Designing a nanobody against a bacterial exonuclease domain-containing protein

How does a nanobody grip a surface made mostly of loops? This site on a bacterial exonuclease domain-containing protein mixes a tryptophan, two acidic residues and several prolines. Proline has no backbone NH to donate, so a binder must fit against nonpolar rings while finding partners for the polar groups between them.

Target sequence: MLWPSPPWDEVVYWALDLETGGLDPRRDPIVAVGMVPLREGTVRLGESYQSLVRADGARAISAASVTAHQLVPGEVREAPPLEEVLGEIDRRLGDGVLLVHQAAIDVRFLRRAHRETGLRWPSPAVVDTVDLIVKAARKARFIDPAAQEHEPDLNLWAARARYGLPAYGAHDALTDAIATAELFLVLRRELGARTLRDLR

Starting nanobody: EVQLVESGGGLVQPGRSLTLSCAASGFTLSRGQGGWYRQAPGKQRELVAAIVLSSTTYADSVKGRFTISRDNAKNSIYLQMNSLRPEDTALYYCAAGKIRSLGDLYWGQGTQVTVSS

Structure prediction before any mutation:
Amino acid sequence: MLWPSPPWDEVVYWALDLETGGLDPRRDPIVAVGMVPLREGTVRLGESYQSLVRADGARAISAASVTAHQLVPGEVREAPPLEEVLGEIDRRLGDGVLLVHQAAIDVRFLRRAHRETGLRWPSPAVVDTVDLIVKAARKARFIDPAAQEHEPDLNLWAARARYGLPAYGAHDALTDAIATAELFLVLRRELGARTLRDLR
Amino acid sequence: EVQLVESGGGLVQPGRSLTLSCAASGFTLSRGQGGWYRQAPGKQRELVAAIVLSSTTYADSVKGRFTISRDNAKNSIYLQMNSLRPEDTALYYCAAGKIRSLGDLYWGQGTQVTVSS
């Protein structure tokens, strides 16, 4: 079936980042989320969302306290429960495309979280800025085979620095989501991507 | 429940025009994708025209004669069929779905278009 791909800037993207108590999606908790949409090719800061996630048990509380200076155990215990936060994520995501940096990590945490709370995973289309970094590096090498970098640094902040984007002082889930959205816009331009298909 | 209701088919002479309509309920076409398929007797169903946001595509056999459009206020898509030919005779189906859903289209029941002298 040969349906057309929509223009990239007619698609709504939700940049999302998670703060977790560790790197293992099977066992480590989600402790915070940040989201910001891109509409008509622009980041809409006024529509951003962020929340802590209620920590259940000593491991989750300890992990949250270690990972962020602004988090104290009382704030984590008083946060909305996971199922409420997931409902807010899903409501905002709607029909939009999930935009993440290193999708394999965030998507695994989100899928597990939906399973554990009995919510249906919405199975969104996903755009991963790591994939875009790799594509951009490959394009640059094809145009100029003498280009120095064969294996680009996939770290969000290293990639941002490579493209001249500013560093942020404090890194929380919302700031990282915004940073991902900004990097996406630069990578879209570097790739000359015109449609959603060009970005997937 | 998602429903797609086609209308506008009929019997017409070659060279004439018809407009097919497809009204959707249960989801919003302006944020999704919509299209028209056709199936002539003994042939496979084929995509005739599709619209996804501002992007359109047409089968080669209908380019320049058929135009797909969307009316967001009526949550409907249309197929304007001009300069109809006997080979355009088929059962025409509306199909629609969400952009992010790669395999799941909703289908109408079809409307018959017959072009004959």

Residues are numbered sequentially along each chain, not by an antibody scheme. All structures and outcomes here are computed predictions, plausible but untested by experiment.

At the start, binder Q33, Y37, L47, A50 and L105 surround target W3. The binder's CDR2 loop runs along target P4, S5, P6, E10 and V11, while binder R31 and K98 form salt bridges with target D95. Each step alters the parent sequence, meaning the best design so far, and every change is to the binder.

What happens when S55N/T57N puts two asparagines into CDR2? Predicted binding is much stronger, and the variant becomes the parent sequence. N55 keeps the serine's hydrogen bond to the backbone of target S5, but rests on target P7 instead of P4. N57 retains the threonine's contact with target P4, reaches M1 and hydrogen-bonds to the backbone of L2. Binder A50 also gains contact with target P4. Amides probably suit this stretch of accessible backbone, though neither change can be credited alone.

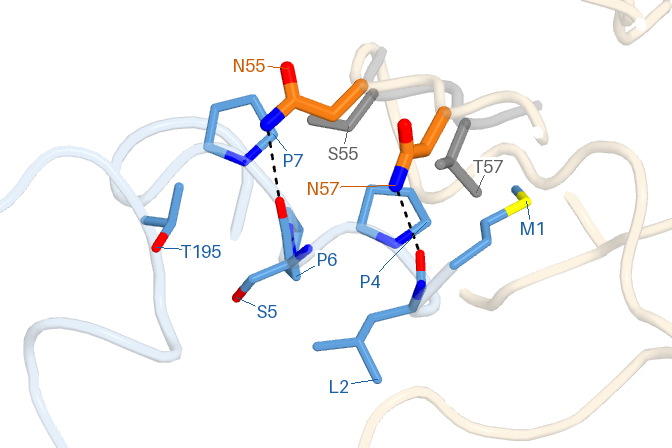
S55N/T57N beside target M1, L2, P4, S5 and P7, with old side chains in gray, new ones in orange and target residues in blue. Only one of the repeated predictions is pictured each time, with dashes for its possible hydrogen bonds; the text follows the consensus of the predictions, so the two can differ.

How does V52A/T56P, also in CDR2, fare? It is strongly disfavored by the calculation. Binder V52 lies against target W3, P4 and P6, whereas T56 only grazes P4. The variant has no reliable modelled placement, so its contacts are unknown. Alanine may leave a hollow among the rings, and proline may distort the loop.

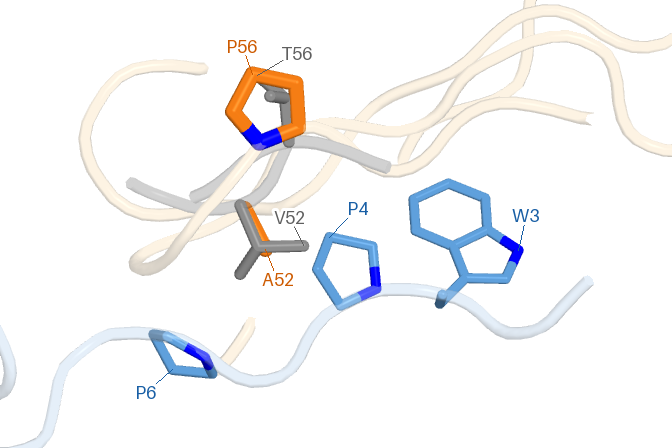
V52A/T56P overlaid on the parent's pose, near target W3, P4 and P6.

What does Q33G do in CDR1? It is predicted to be beneficial and joins the parent sequence. The glutamine sat against target W3, which glycine hardly reaches. Elsewhere, binder R100 gains packing with target P124 and A125, while binder R31 loses its salt bridge to target D95 and binder A50 leaves target P4. These contacts do not clearly explain the gain, although removing bulk may let the nanobody settle differently.

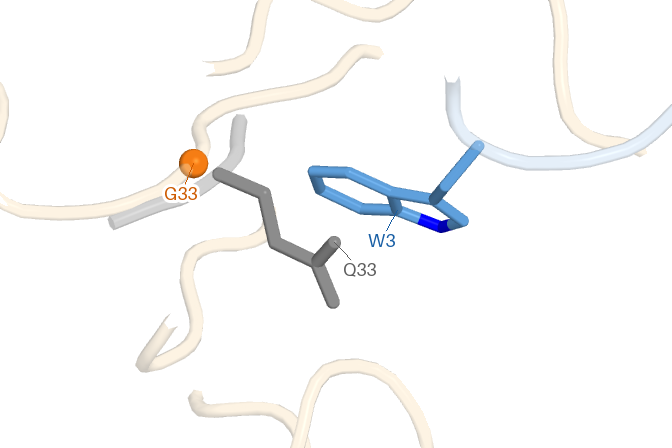
Q33G next to target W3.

What follows from R100G in CDR3? Predicted binding is weaker, so arginine stays. Glycine gives up the packing on target P124 and A125, and its backbone hydrogen-bonds to target R200 instead. Other contacts shift as well: binder K98 trades its salt bridge with target D95 for a bond to the P122 backbone, and binder N55 loses its bond to target S5. A side chain at position 100 may help steady this edge of the interface.

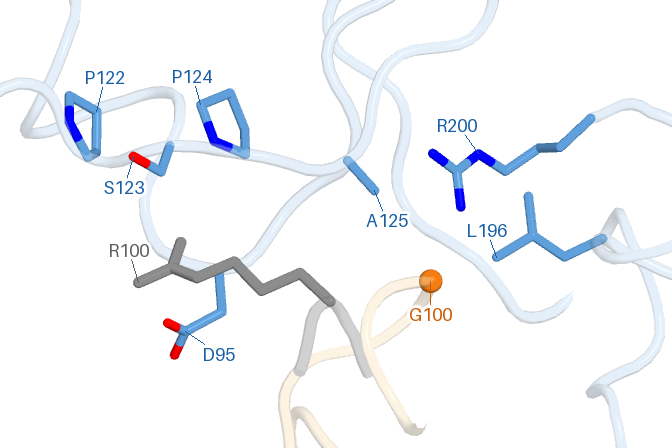
R100G with target D95, P122, P124, A125 and R200.

How does N57F/Y58L compare with the parent sequence? It underperforms badly in silico and is dropped. Phenylalanine still covers target M1 and P4, but its ring cannot replace the asparagine's hydrogen bond to the L2 backbone. Binder position 58 loses a faint contact with target M1, and the salt bridge from binder K98 to target D95 disappears. The missing hydrogen bond is a plausible cause, but Y58L may contribute.

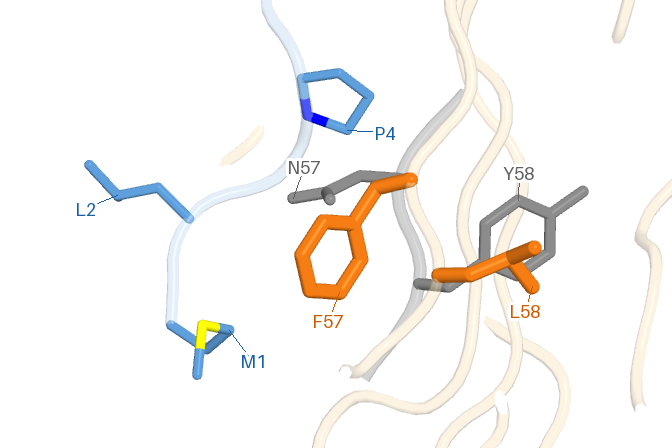
N57F/Y58L beside target M1, L2 and P4.

What is the effect of V52F/R100S? The pair is predicted to be highly deleterious and is not kept. No dependable complex emerges to show the new contacts. Phenylalanine may be too large for the valine's space among target W3, P4 and P6, while serine may be too short to replace arginine against target P124 and A125.

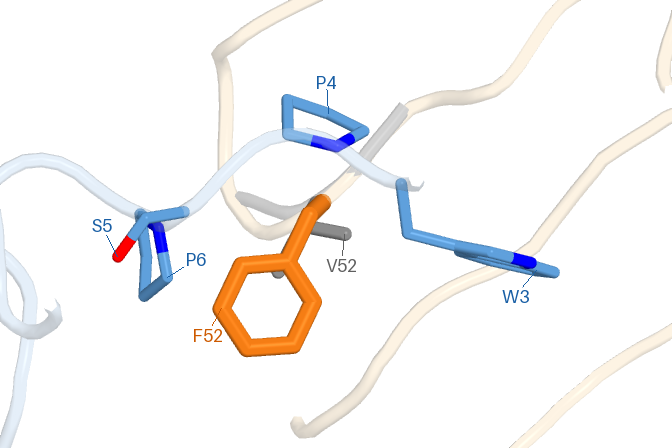
V52F overlaid on the parent's pose, with target W3, P4, S5 and P6.

And R100Q on its own? It is predicted to be neutral, and the parent sequence stands. Glutamine keeps the contact with target A125 but not P124. Taken with the glycine result, this suggests that having a side chain to pack here matters more than having a positive charge.

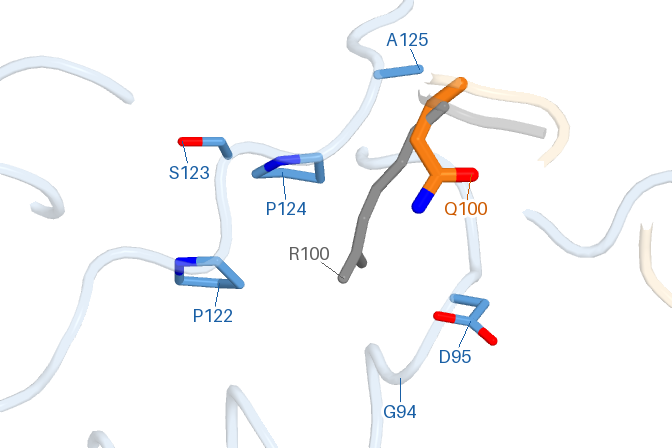
R100Q near target G94, D95, P124 and A125.

Where does S54R/T56I lead? Predicted binding is far weaker, and the pair is set aside. In the parent sequence, S54 hydrogen-bonds to target E10 through both its backbone and its hydroxyl, and T56 just brushes target P4. The variant cannot be placed with confidence. Arginine could in principle pair with glutamate, but it may not fit where the small serine does.

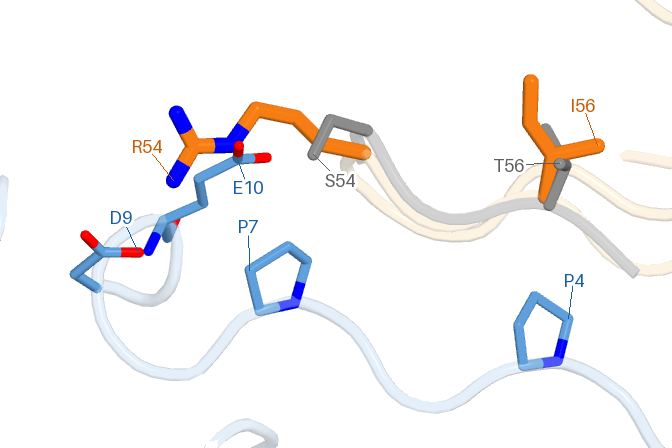
S54R/T56I overlaid on the parent's pose, near target P4, P7, D9 and E10.

What comes of L29F/L53G, spanning CDR1 and CDR2? Predicted binding is about the same, and neither change is carried forward. Binder position 29 makes no lasting target contact with either side chain. L53 lay across target P6, E10 and V11, whereas glycine only skims P6 and E10. The salt bridge from binder K98 also goes, while binder N55 and A95 gain packing on target P4 and W3, respectively. Either the lost contacts contribute little or the new ones compensate.

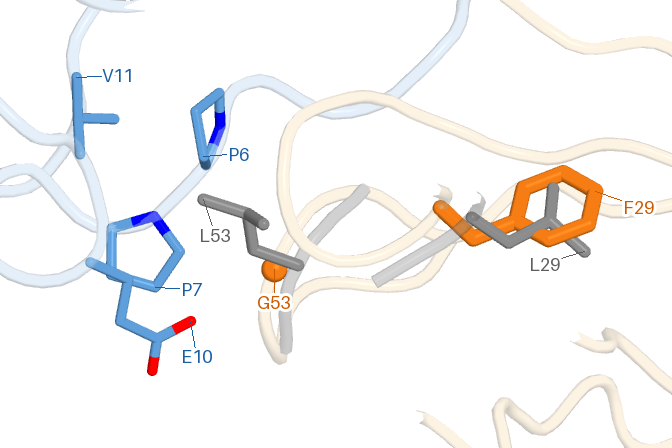
L29F/L53G with target P6, P7, E10 and V11.

How is K98R/L105V received in CDR3? The calculation neither favors nor disfavors it, leaving the parent sequence as it is. Arginine preserves the salt bridge to target D95, though not the lysine's packing there, and valine still meets target W3. Each replacement appears to do much the same chemical job as the original.

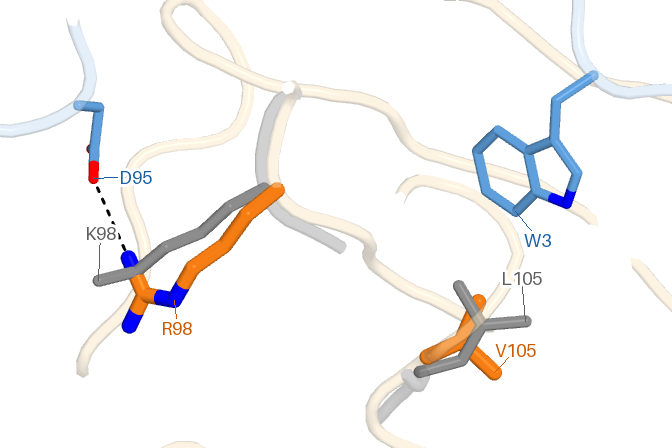
K98R/L105V beside target W3 and D95.

What about S54R/T56Y? It underperforms by a wide margin in silico and is discarded. With no trustworthy arrangement of the complex, the new contacts cannot be read. Both S54R variants remove the hydroxyl that bonds to target E10, which casts suspicion on that change, but both also enlarge binder residue 56.

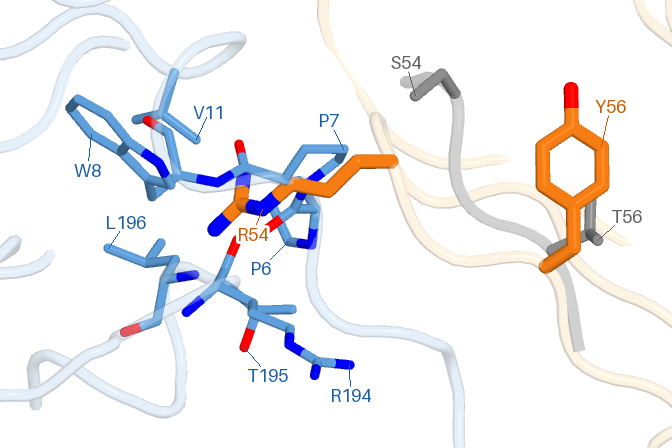
S54R/T56Y overlaid on the parent's pose, with target P6, P7, W8, V11 and T195.

What do the two lysines of G33K/S54K bring? The calculation strongly disfavors them, and neither is retained. K54 keeps the backbone hydrogen bond to target E10 and replaces the hydroxyl's bond with packing and a salt bridge. K33 presses against target W3, which glycine scarcely reached, while binder Y37 loses its packing on that ring. Crowding at the tryptophan, the loss of serine's short bond, or both may be responsible. A new salt bridge does not guarantee a better design.

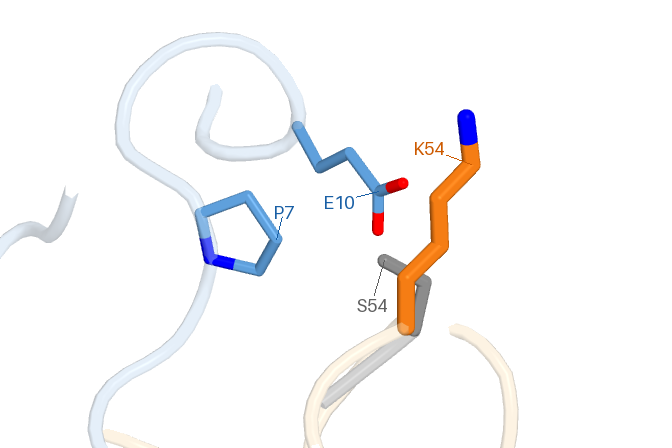
S54K next to target P7 and E10.

How does L53H/I99F perform? Predicted binding is much weaker, so the parent sequence is unchanged. Histidine keeps the leucine's contacts with target P6 and E10 but loses V11. F99 touches target P6, as isoleucine did, and extends to L196, while binder R100 slips off target P124. Since position 53 tolerated glycine, the bulk of F99 is a reasonable suspect, although a cost peculiar to histidine cannot be excluded.

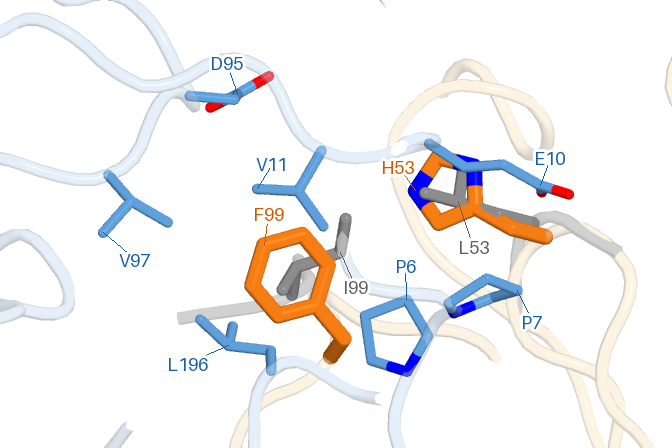
L53H/I99F among target P6, E10, V11 and L196.

What does L53F do alone? It performs on a par with the parent sequence in silico and is not adopted. Like histidine, phenylalanine meets target P6 and E10 without reaching V11. Losing V11 is therefore unlikely to explain the previous step by itself, and binder position 53 appears to accept a range of sizes.

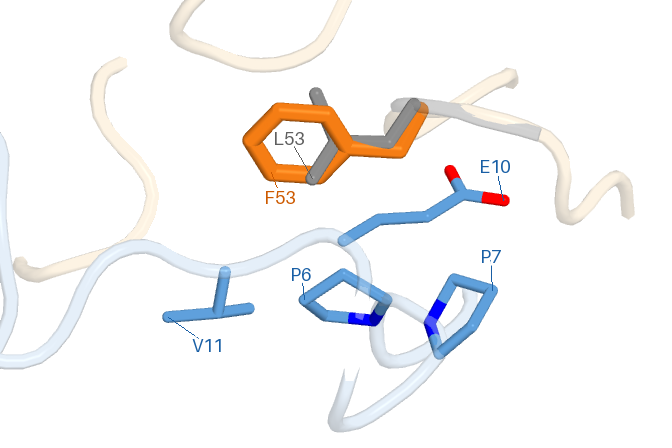
L53F beside target P6, P7, E10 and V11.

What results from G34A/V52A? The pair is predicted to be very deleterious and is left behind. A52 holds on to target P4 but loses the valine's contacts with W3 and P6. Binder residue 34 remains at the fringe of target W3, while binder Y37 and L47 both lose their packing on that ring and L47 also leaves target M1. The pocket around the tryptophan seems to loosen. This fits the earlier V52A variant, though neither isolates the change.

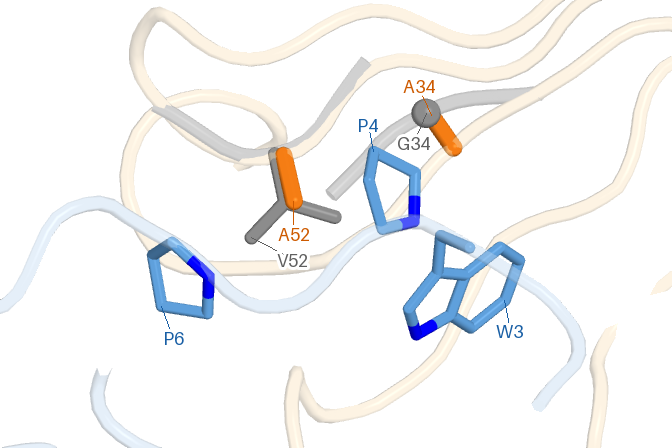
G34A/V52A with target W3, P4 and P6.

How does G34V/N57L turn out? It is heavily disfavored by the calculation and is not taken up. The variant finds no convincing position on the target. Leucine is close to asparagine in size but cannot form its side-chain hydrogen bond to the backbone of target L2, and valine may crowd the space that glycine leaves near target W3.

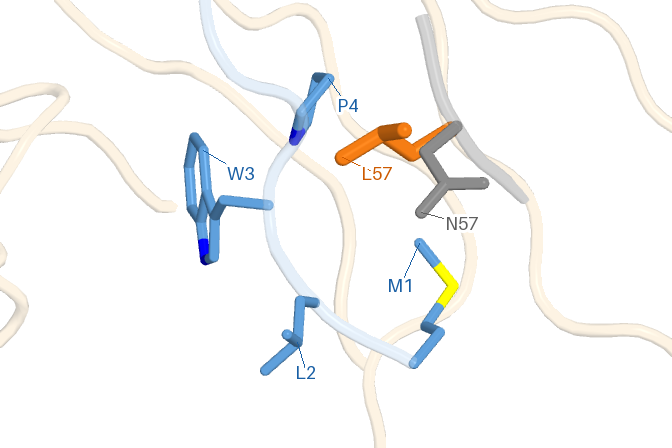
N57L overlaid on the parent's pose, near target M1, L2, W3 and P4.

The best design overall carries Q33G/S55N/T57N. Its predicted binding is much stronger than that of the starting nanobody, and its interface is modelled with confidence.

Final sequence: EVQLVESGGGLVQPGRSLTLSCAASGFTLSRGGGGWYRQAPGKQRELVAAIVLSNTNYADSVKGRFTISRDNAKNSIYLQMNSLRPEDTALYYCAAGKIRSLGDLYWGQGTQVTVSS

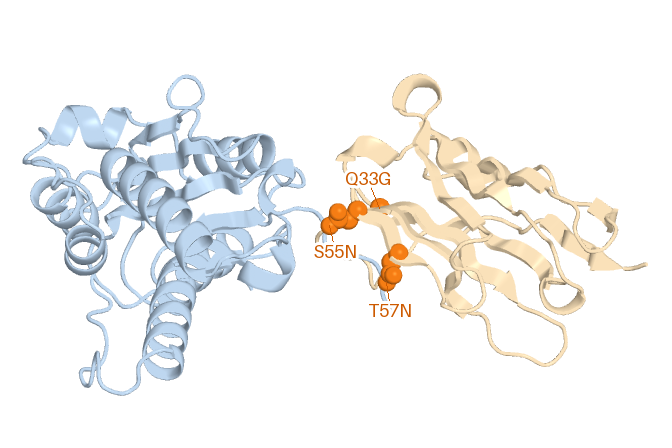
The whole final complex, with the target in pale blue, the binder in pale orange and the changes Q33G/S55N/T57N as orange spheres.

What, then, does this target want from a binder? The predictions favor a close nonpolar fit around its N-terminal segment, backed by short hydrogen-bonding side chains. Binder Y37, L47, A50, V52, L102 and L105 enclose target W3, with Y37 also supplying a hydrogen bond and V52 extending to target P4 and P6. Glycine is preferred to glutamine at nearby binder position 33. In CDR2, the favored combination is serine at 54 for target E10 and asparagines at 55 and 57 for the backbone of target S5 and L2.

The edges are more forgiving in the calculation. Binder position 53 accepts leucine, phenylalanine or, alongside L29F, glycine. Position 98 pairs with target D95 as lysine or arginine, and position 100 does better with arginine or glutamine against target A125 than with glycine. The predictions argue against resizing binder V52, putting long cations at 54, making 57 hydrophobic, or adding bulk at 33, 34, 56 or 99, with the caution that these warnings rest mainly on changes tested in pairs.